The target is an AMP-binding enzyme from Campylobacter upsaliensis, possibly a single domain of it.

Target sequence: ELGEIEAVLNSHEKIKNSACIFKDDKLIAFYESEEELDLKGFCKQKLPPYMIASSFVRVEKFTLNANGKIDRKILSERA

Starting minibinder sequence: GKSEKELERVLKEVLARANNLLDLYKDEDYDLDEEEVQQNLEDLIKRGAKRISSPKAYEIFLRRARREMKIFLREFKKIQKEKEKKKKKQ

A model of the two together, with the target as the first chain:
């Protein structure tokens, strides 16, 4: 599921963390990195087509919720 | 009830992933053949079905998901023809 996609993204040496959401029938992959990356090809080599995000959005730092986990609600609202 | 909510949630997620696959294919940089698309849709349905706990909801899910698969394959073929048309105009 989404965790499988995040695990592949997190294996990228330049990605610190990642979070995927679905919004408006699109799989959007947010990734925490110091630079913009071209990730579609990277993911294409490691994941089946139905797991490949149609949009990749860089963030400098994820906002965390009270439990210290990535706040996915904020991502969905801002995407 | 609860099993109906489970069915609707799982089906909605399966449809969203199928729509994402079509959007990915619309990108000219990404190419899939019909067999690959069909296999991906079948995989989505199988993964969704594993999440349905009620036998009755399971049967309803499969029936509805297969109907949606036909619609998505029709859309895939439409997009495929548009891509082939663009290549011939070169």

All structures and binding effects described here are computed, not measured.

## Candidate 1: first helix and loop

The binder receives Leu21→Gln/Asp29→Asn/Tyr30→Phe/Leu32→Phe. Leu21, in its first helix, rests on the target's Pro49. In the following loop, Asp29 grazes target Lys44, Tyr30 lies against Lys44, Pro49 and Ile52, and Leu32 also meets Pro49.

On this prediction, the set would make binding weaker, so the starting design remains the current lead. No reliable pose emerges. Disturbed packing around Pro49 is a possible cause, but no single edit can be blamed.

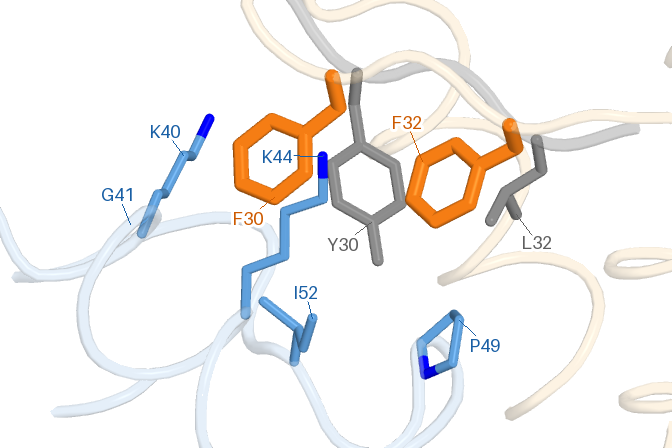
Tyr30→Phe/Leu32→Phe near target Lys44, Pro49 and Ile52, with old side chains in gray, new ones in orange and target residues in blue. Each close-up shows one of several predicted models, with close polar atoms joined by dashes; the description keeps to bonds found in a majority of the models.

## Candidate 2: position 47

Arg47→Tyr replaces a residue in the binder's second helix that forms salt bridges with target Glu1 and Glu4 and leans on Tyr50.

All told, the variant is predicted to bind more weakly than the current lead and is set aside. Its placement on the target is uncertain. Tyrosine lacks the positive charge that complements the glutamates, which may explain the loss.

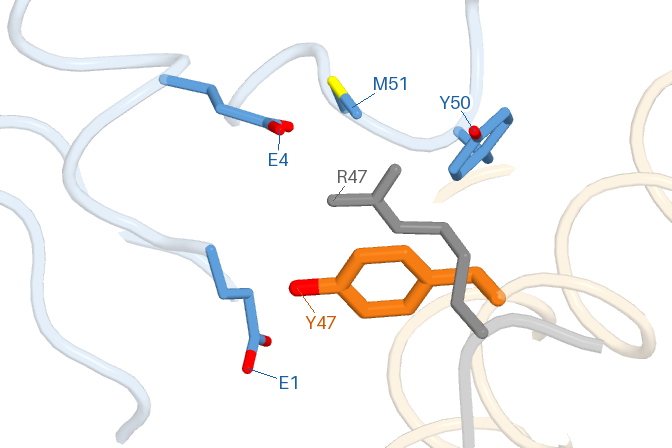
Arg47→Tyr beside target Glu1, Glu4, Tyr50 and Met51.

## Candidate 3: position 17

Arg17→Phe falls in the binder's first helix, where the arginine touches target Phe22 and forms a salt bridge with Glu1.

Predicted affinity after this edit stands far above that of the current lead, and the variant takes its place. Phe17 contacts target Glu1, Leu2, Ile5, Phe22, Tyr50 and Met51. Covering this largely hydrophobic patch with a ring is probably worth more than the salt bridge. Target Tyr50 also gains packing from binder Leu21, a hydrogen bond from Asp43 and one to its backbone from Asn20. Binder Ala16 and Asn19 lose their contacts with target Asp25, and Leu24 leaves Lys40.

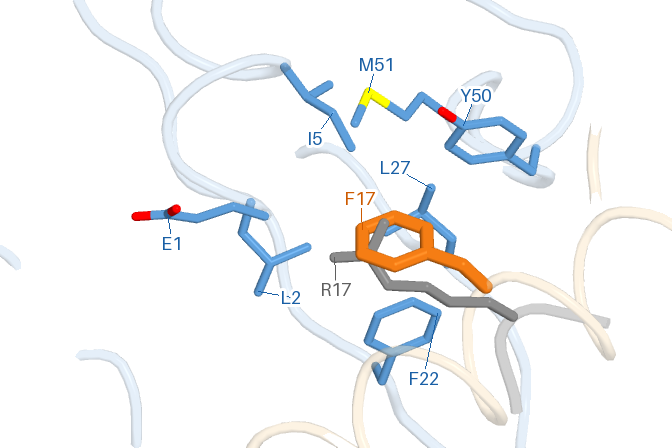
Arg17→Phe among target Glu1, Leu2, Ile5, Phe22, Tyr50 and Met51.

## Candidate 4: position 20

Asn20→Ile alters the next turn of that helix. The binder's asparagine sits against target Leu27 and hydrogen-bonds to Ser54 and the backbone of Tyr50 and Ile52.

Predicted affinity for the variant goes down sharply, and the edit is dropped. Ile20 touches target Phe22, Leu27 and Tyr50, but its side chain cannot form hydrogen bonds, so it probably covers polar backbone groups without satisfying them. Binder Leu21 also loses its packing on target Pro49, as does Asp43 on Tyr50.

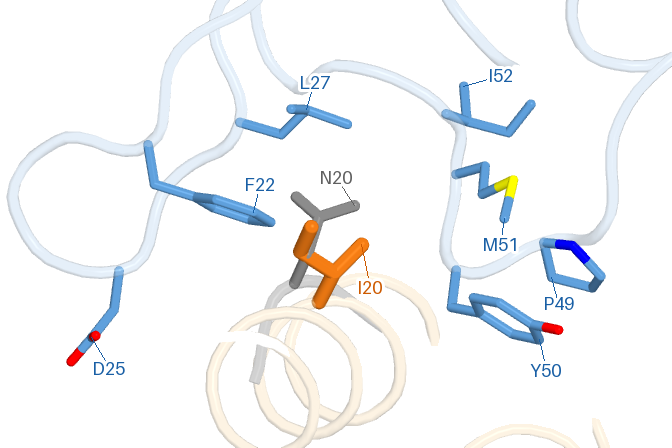
Asn20→Ile near target Phe22, Leu27, Tyr50 and Ile52.

## Candidate 5: position 20

Asn20→Tyr puts a ring with a hydroxyl in place of the binder amide that bonds to the target's loop at Tyr50, Ile52 and Ser54.

The result is likely a much poorer binder than the current lead, and it is not kept. The pose shifts: Tyr20 lies against target Gly3, Ile5 and Glu6, hydrogen-bonding to the last, while binder Leu21 and Asn40 come off target Pro49 and Tyr30 comes off Lys44. The ring appears too large to reproduce the asparagine's bonds.

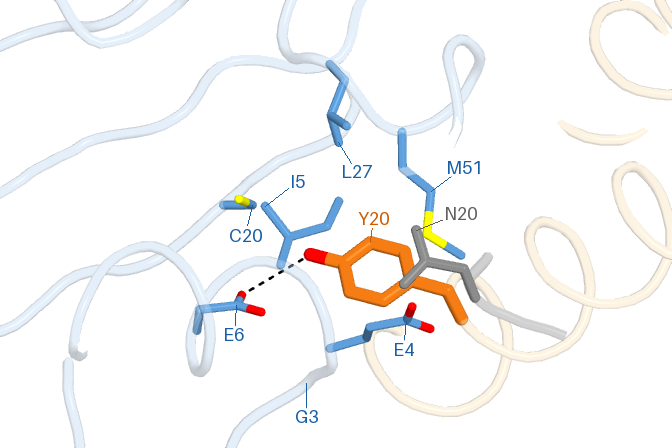
Asn20→Tyr near target Gly3, Ile5 and Glu6, with the old binder laid onto the variant's pose.

## Candidate 6: position 20

Asn20→Asp keeps the shape of the binder side chain facing the backbone of target Tyr50 and Ile52, but makes it an acid.

Modelled binding trails that of the current lead by a wide margin, so Asn20 stays. No dependable pose is found. Aspartate carries a charge and cannot donate hydrogen bonds from its side chain, which suggests that the site needs the amide's chemistry as well as its size.

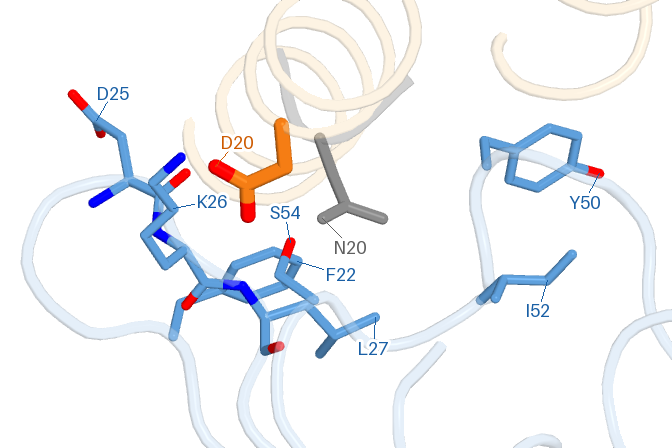
Asn20→Asp near target Leu27, Tyr50, Ile52 and Ser54, with the variant laid onto the earlier design's pose.

## Candidate 7: position 16

Ala16→Leu enlarges a residue in the binder's first helix that touches target Phe22.

On this prediction, the edit would make binding stronger, and the variant becomes the current lead. Leu16 keeps the Phe22 contact and extends to target Asp25, plausibly covering more surface next to binder Phe17. The gain comes despite binder Asn20 losing its bond to target Ser54 and Asp43 its packing on Tyr50.

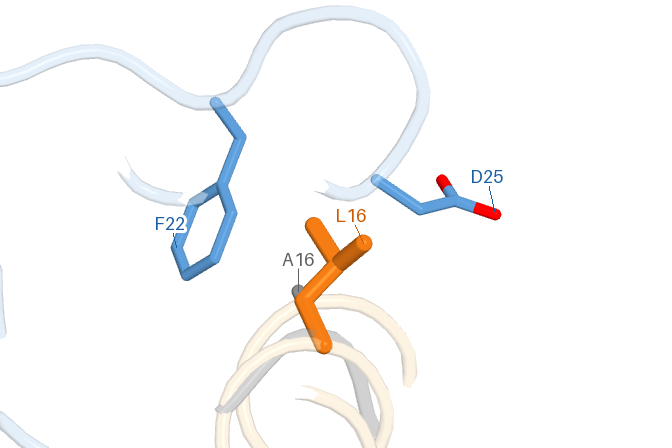
Ala16→Leu beside target Phe22 and Asp25.

## Candidate 8: position 29

Asp29→Gln changes a binder loop residue that has no consistent contact with the target in the current lead.

All told, the variant is expected to bind about as strongly as before, and it is not adopted. Gln29 hydrogen-bonds to target Lys40 and, through its own backbone, to Lys44. These gains may be offset by lost contacts between binder Glu28 and target Lys40, Leu24 and Pro49, and Arg51 and Glu1.

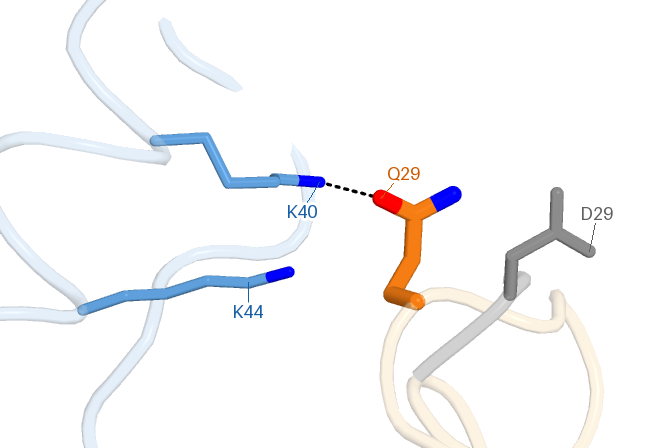
Asp29→Gln near target Lys40 and Lys44, with the old binder laid onto the variant's pose.

## Candidate 9: position 30

Tyr30→Leu shrinks a binder loop residue that lies against target Lys44 and Pro49.

Computed affinity after the edit stands above that of the current lead, so Leu30 is carried forward. It touches only Pro49, while binder Asp29 gains a salt bridge with target Lys40 and bonds through its backbone to Lys44. Binder Glu28 gives up Lys40, and Leu24 leaves Pro49. The smaller side chain may let the loop settle better while still offering the proline a nonpolar partner.

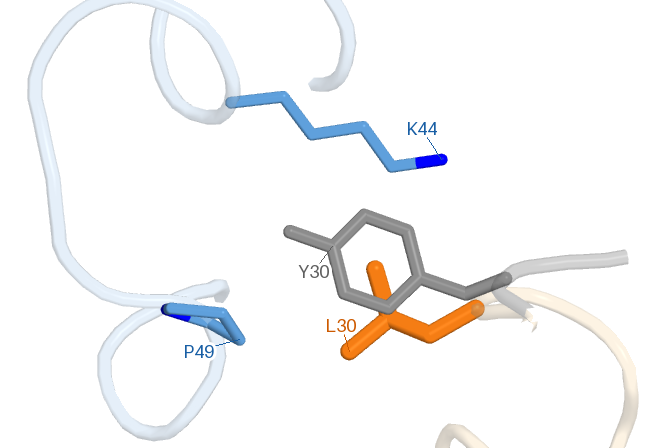
Tyr30→Leu beside target Lys44 and Pro49.

## Candidate 10: first and second helices

The binder edits are Glu13→Met/Leu44→Ala/Arg47→Val/Arg51→Gln. Glu13, in the first helix, brushes target Glu1 and Leu2. In the second, Leu44 rests on Tyr50, Arg47 pairs with Glu4 and both packs against and hydrogen-bonds to Tyr50, and Arg51 pairs with Glu1.

Predicted affinity goes down, and the set is discarded. Met13 reaches target Leu2 and Phe22, Ala44 still touches Tyr50, Val47 meets Glu1, and Gln51 hydrogen-bonds to Glu1. Binder Asn20 trades its bond to the target's Tyr50 backbone for bonds to Ser54 and the Leu27 backbone. Lost salt bridges and thinner cover on Tyr50 could explain the decline, though the edits cannot be separated.

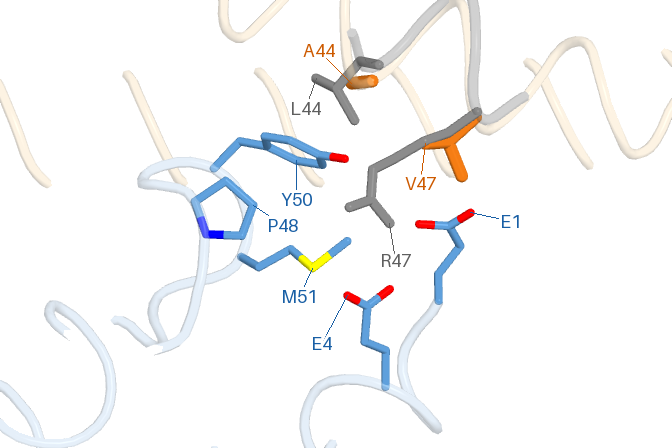
Arg47→Val/Leu44→Ala near target Glu1, Glu4, Tyr50 and Met51.

## Candidate 11: position 17

Phe17→Met swaps the binder ring that contacts target Glu1, Ile5, Phe22, Tyr50 and Met51 for a flexible nonpolar chain.

The variant is likely a poorer binder than the current lead, which keeps Phe17. Met17 retains Glu1, Tyr50 and Met51 but misses Ile5 and Phe22. Hydrophobicity alone seems insufficient, and the breadth of the ring probably matters.

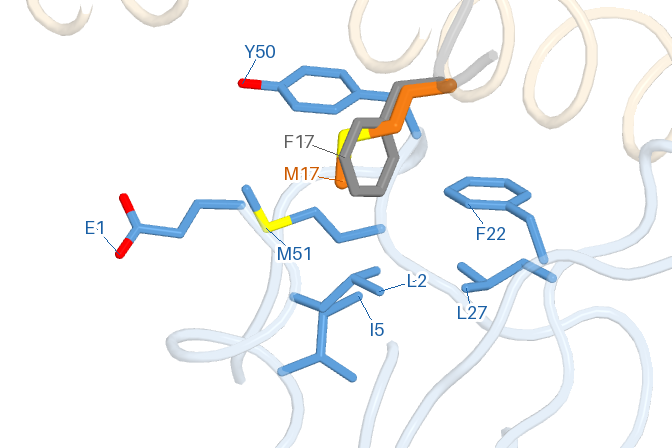
Phe17→Met among target Glu1, Ile5, Phe22, Tyr50 and Met51.

## Candidate 12: helices and loop

The binder receives Asn19→Lys/Asp23→Ser/Asp29→Gln/Leu44→Ile. In the first helix, Asn19 just reaches target Asp25 and Asp23 forms a salt bridge with Lys26. Asp29, in the loop, pairs with Lys40 and bonds through its backbone to Lys44, while Leu44 rests on Tyr50.

Predicted binding surpasses that of the current lead, and all four edits are carried forward. Lys19 forms a salt bridge with target Asp25, which Leu16 no longer touches. Ser23 lies against target Lys26, whose charge is now met by binder Asp27. Gln29 hydrogen-bonds to target Lys40 and the Ser54 backbone while keeping the Lys44 link, and Ile44 stays on Tyr50. Binder Asn20 also regains bonds to target Ser54 and the Leu27 backbone.

Better charge pairing is a plausible contributor, but no edit can take the credit. Asp29→Gln alone made little difference in an earlier background.

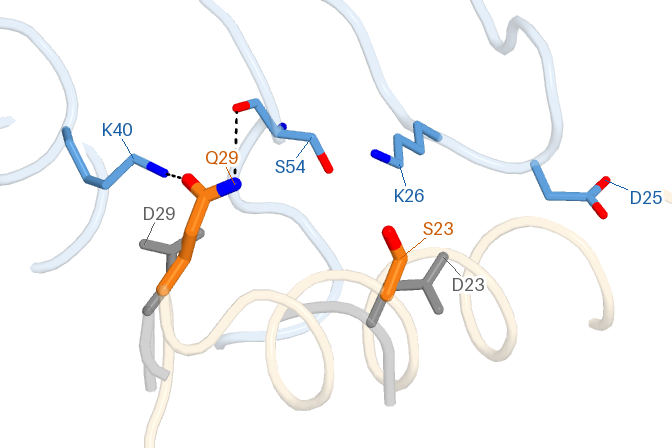
Asp29→Gln/Asp23→Ser near target Asp25, Lys26, Lys40 and Ser54.

## Candidate 13: position 17

Phe17→Arg restores the binder's original residue where the ring covers target Glu1, Ile5, Phe22, Tyr50 and Met51.

On this prediction, the reversal would make binding much weaker, and it is rejected. Arg17 touches only Glu1 and Phe22, without its former salt bridge. Binder Asn20 and Asp43 lose hydrogen bonds to target Tyr50, and Gln29 loses its bond to Ser54. The ring thus seems to support neighboring polar contacts as well as filling the patch.

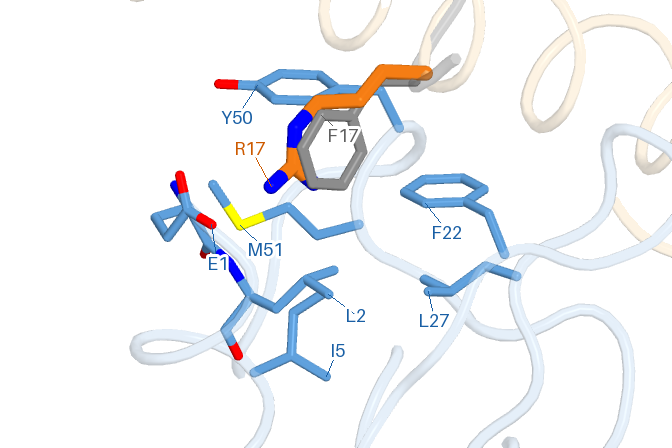
Phe17→Arg among target Glu1, Ile5, Phe22, Tyr50 and Met51.

## Candidate 14: position 50

Lys50→Glu reverses a charge in the binder's second helix, at a position with no lasting target contact.

All told, the variant is predicted to bind essentially no differently, and the current lead stands. Glu50 does not engage the target either, so its charge probably matters little.

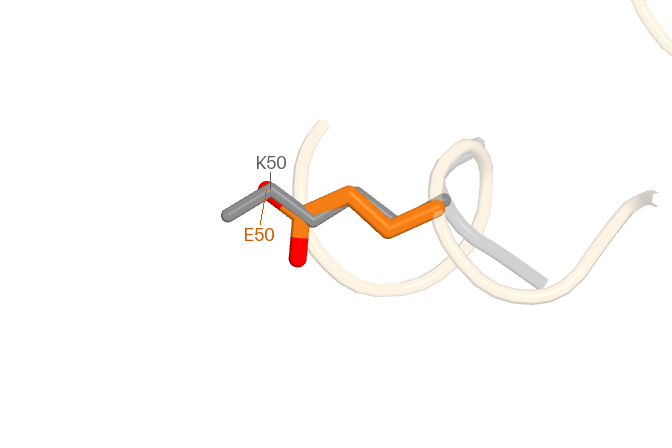
Lys50→Glu in the binder, with no target residue close enough to draw.

## Candidate 15: position 46

Lys46→Arg exchanges basic residues in the binder's second helix, where the lysine makes no steady contact with the target.

Expected affinity stands about level with that of the current lead, and the edit is not kept. Arg46 preserves the charge and finds no regular partner, consistent with the neutral result.

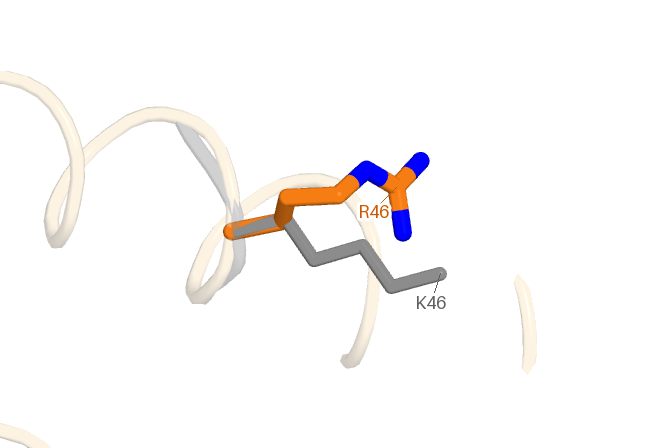
Lys46→Arg in the binder, with no target residue near enough to show.

## Candidate 16: position 5

Lys5→Met removes a charge near the start of the binder's first helix, outside the interface.

Predicted affinity stays about the same, so Lys5 remains. Met5 also stays clear of the target and presumably has nothing to pack against there.

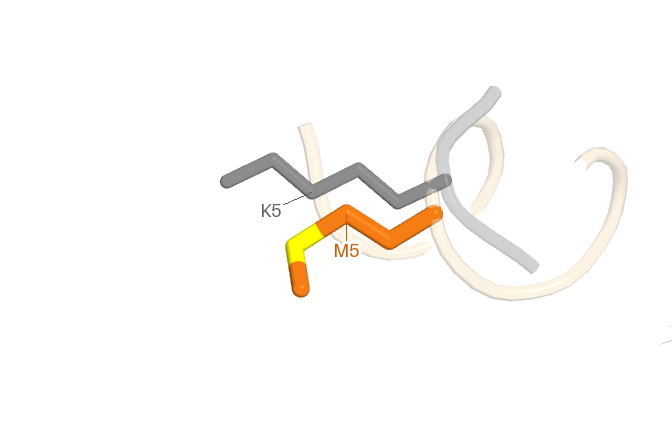
Lys5→Met in the binder, with no target residue within drawing range.

## Candidate 17: position 20

Asn20→Trp replaces the binder amide that now bonds to target Ser54 and the backbone of Leu27, Tyr50 and Ile52.

The variant is likely a far poorer binder than the current lead and is dropped. Trp20 spreads over target Phe22, Lys26, Leu27, Tyr50 and Ser54 but keeps only the hydrogen bond to Ile52. Binder Glu13 and Phe17 gain contact with target Leu2, while Leu21, Ser23 and Leu24 come off Pro49, Lys26 and Ile52 respectively. The bulky ring probably pries its neighbors away, and its packing does not appear to replace the lost bonds.

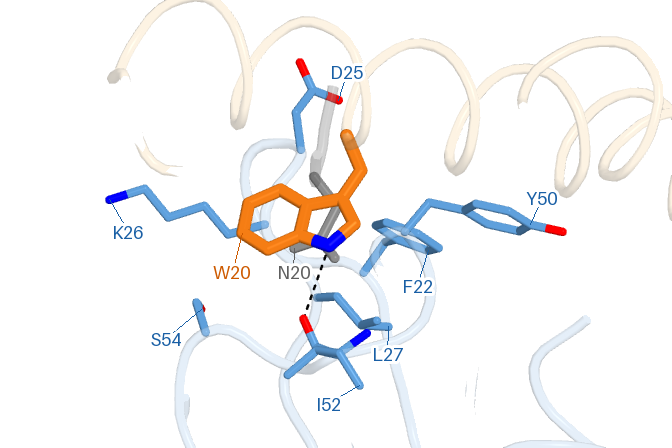
Asn20→Trp among target Phe22, Lys26, Leu27, Tyr50, Ile52 and Ser54.

## Candidate 18: first and second helices

The binder edits are Asn20→Gln/Leu24→Val/Ile44→Lys/Arg51→Tyr. Asn20 bonds to the target's backbone and Ser54, Leu24 rests on Ile52 and Ser54, Ile44 lies on Tyr50, and Arg51 only skims Glu1.

Modelled binding falls far behind that of the current lead, and none of the edits is kept. There is no trustworthy pose to inspect. The longer amide at position 20 may be out of register, but reduced packing at 24 or a new charge at 44 could also be responsible.

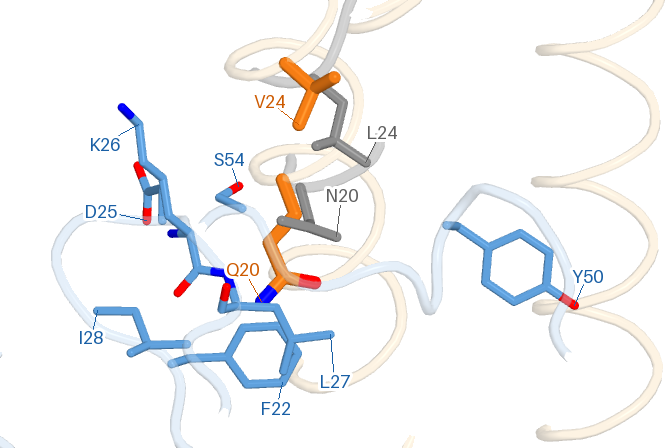
Asn20→Gln/Leu24→Val near target Lys26, Leu27, Tyr50 and Ser54, with the variant laid onto the earlier design's pose.

## Candidate 19: position 61

Phe61→Leu trims a residue in the binder's third helix that has no sustained contact with the target.

On this prediction, the edit would leave binding much the same, and Phe61 stays. Leu61 likewise remains off the interface, which probably explains the lack of effect.

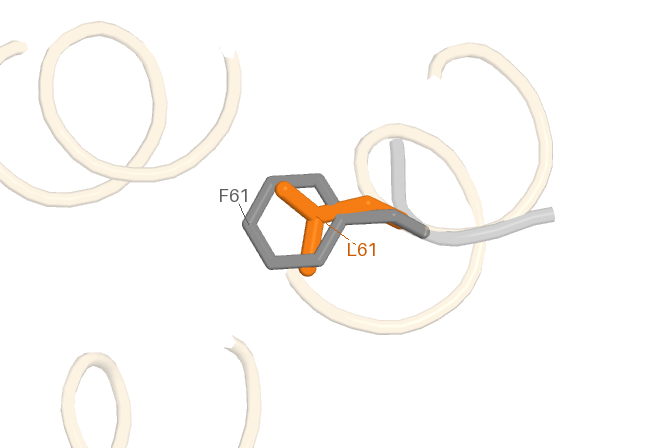
Phe61→Leu in the binder, with no target residue close enough to appear.

## What the predictions favor

The best design is candidate 12, carrying Ala16→Leu/Arg17→Phe/Asn19→Lys/Asp23→Ser/Asp29→Gln/Tyr30→Leu/Leu44→Ile. It is predicted to bind far better than the starting design, with a confidently modelled interface.

Final sequence: GKSEKELERVLKEVLLFAKNLLSLYKDEQLDLDEEEVQQNLEDIIKRGAKRISSPKAYEIFLRRARREMKIFLREFKKIQKEKEKKKKKQ

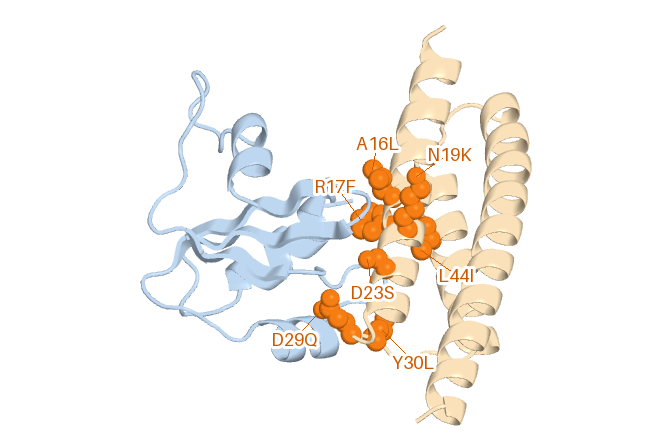
The whole final complex, with the target in pale blue, the binder in pale orange and side chains that differ from the start as orange spheres.

The predictions favor a hydrophobic anchor beside a precise polar one. Binder position 17 wants phenylalanine to cover target Ile5, Phe22, Tyr50 and Met51, supported by leucine at 16 against Phe22. Position 20 wants asparagine, whose small, neutral amide bonds to target Ser54 and the backbone of Leu27, Tyr50 and Ile52.

Around these anchors, binder Leu21, Leu24, Leu30 and Ile44 offer nonpolar surface to target Pro49, Tyr50 and Ile52, and leucine is preferred to tyrosine at 30. Binder Asn40, Asp43 and Arg47 help enclose Tyr50, with Arg47 also matching the charge of target Glu4. At the rim, binder Lys19 pairs with target Asp25, Asp27 with Lys26, and Gln29 with Lys40, although none of these is shown to help on its own.

The predictions argue against arginine or methionine at binder position 17, against nonpolar, bulky or acidic replacements for Asn20, and against giving up Arg47. The edits tried away from the interface, at binder positions 5, 46, 50 and 61, offer no predicted gain.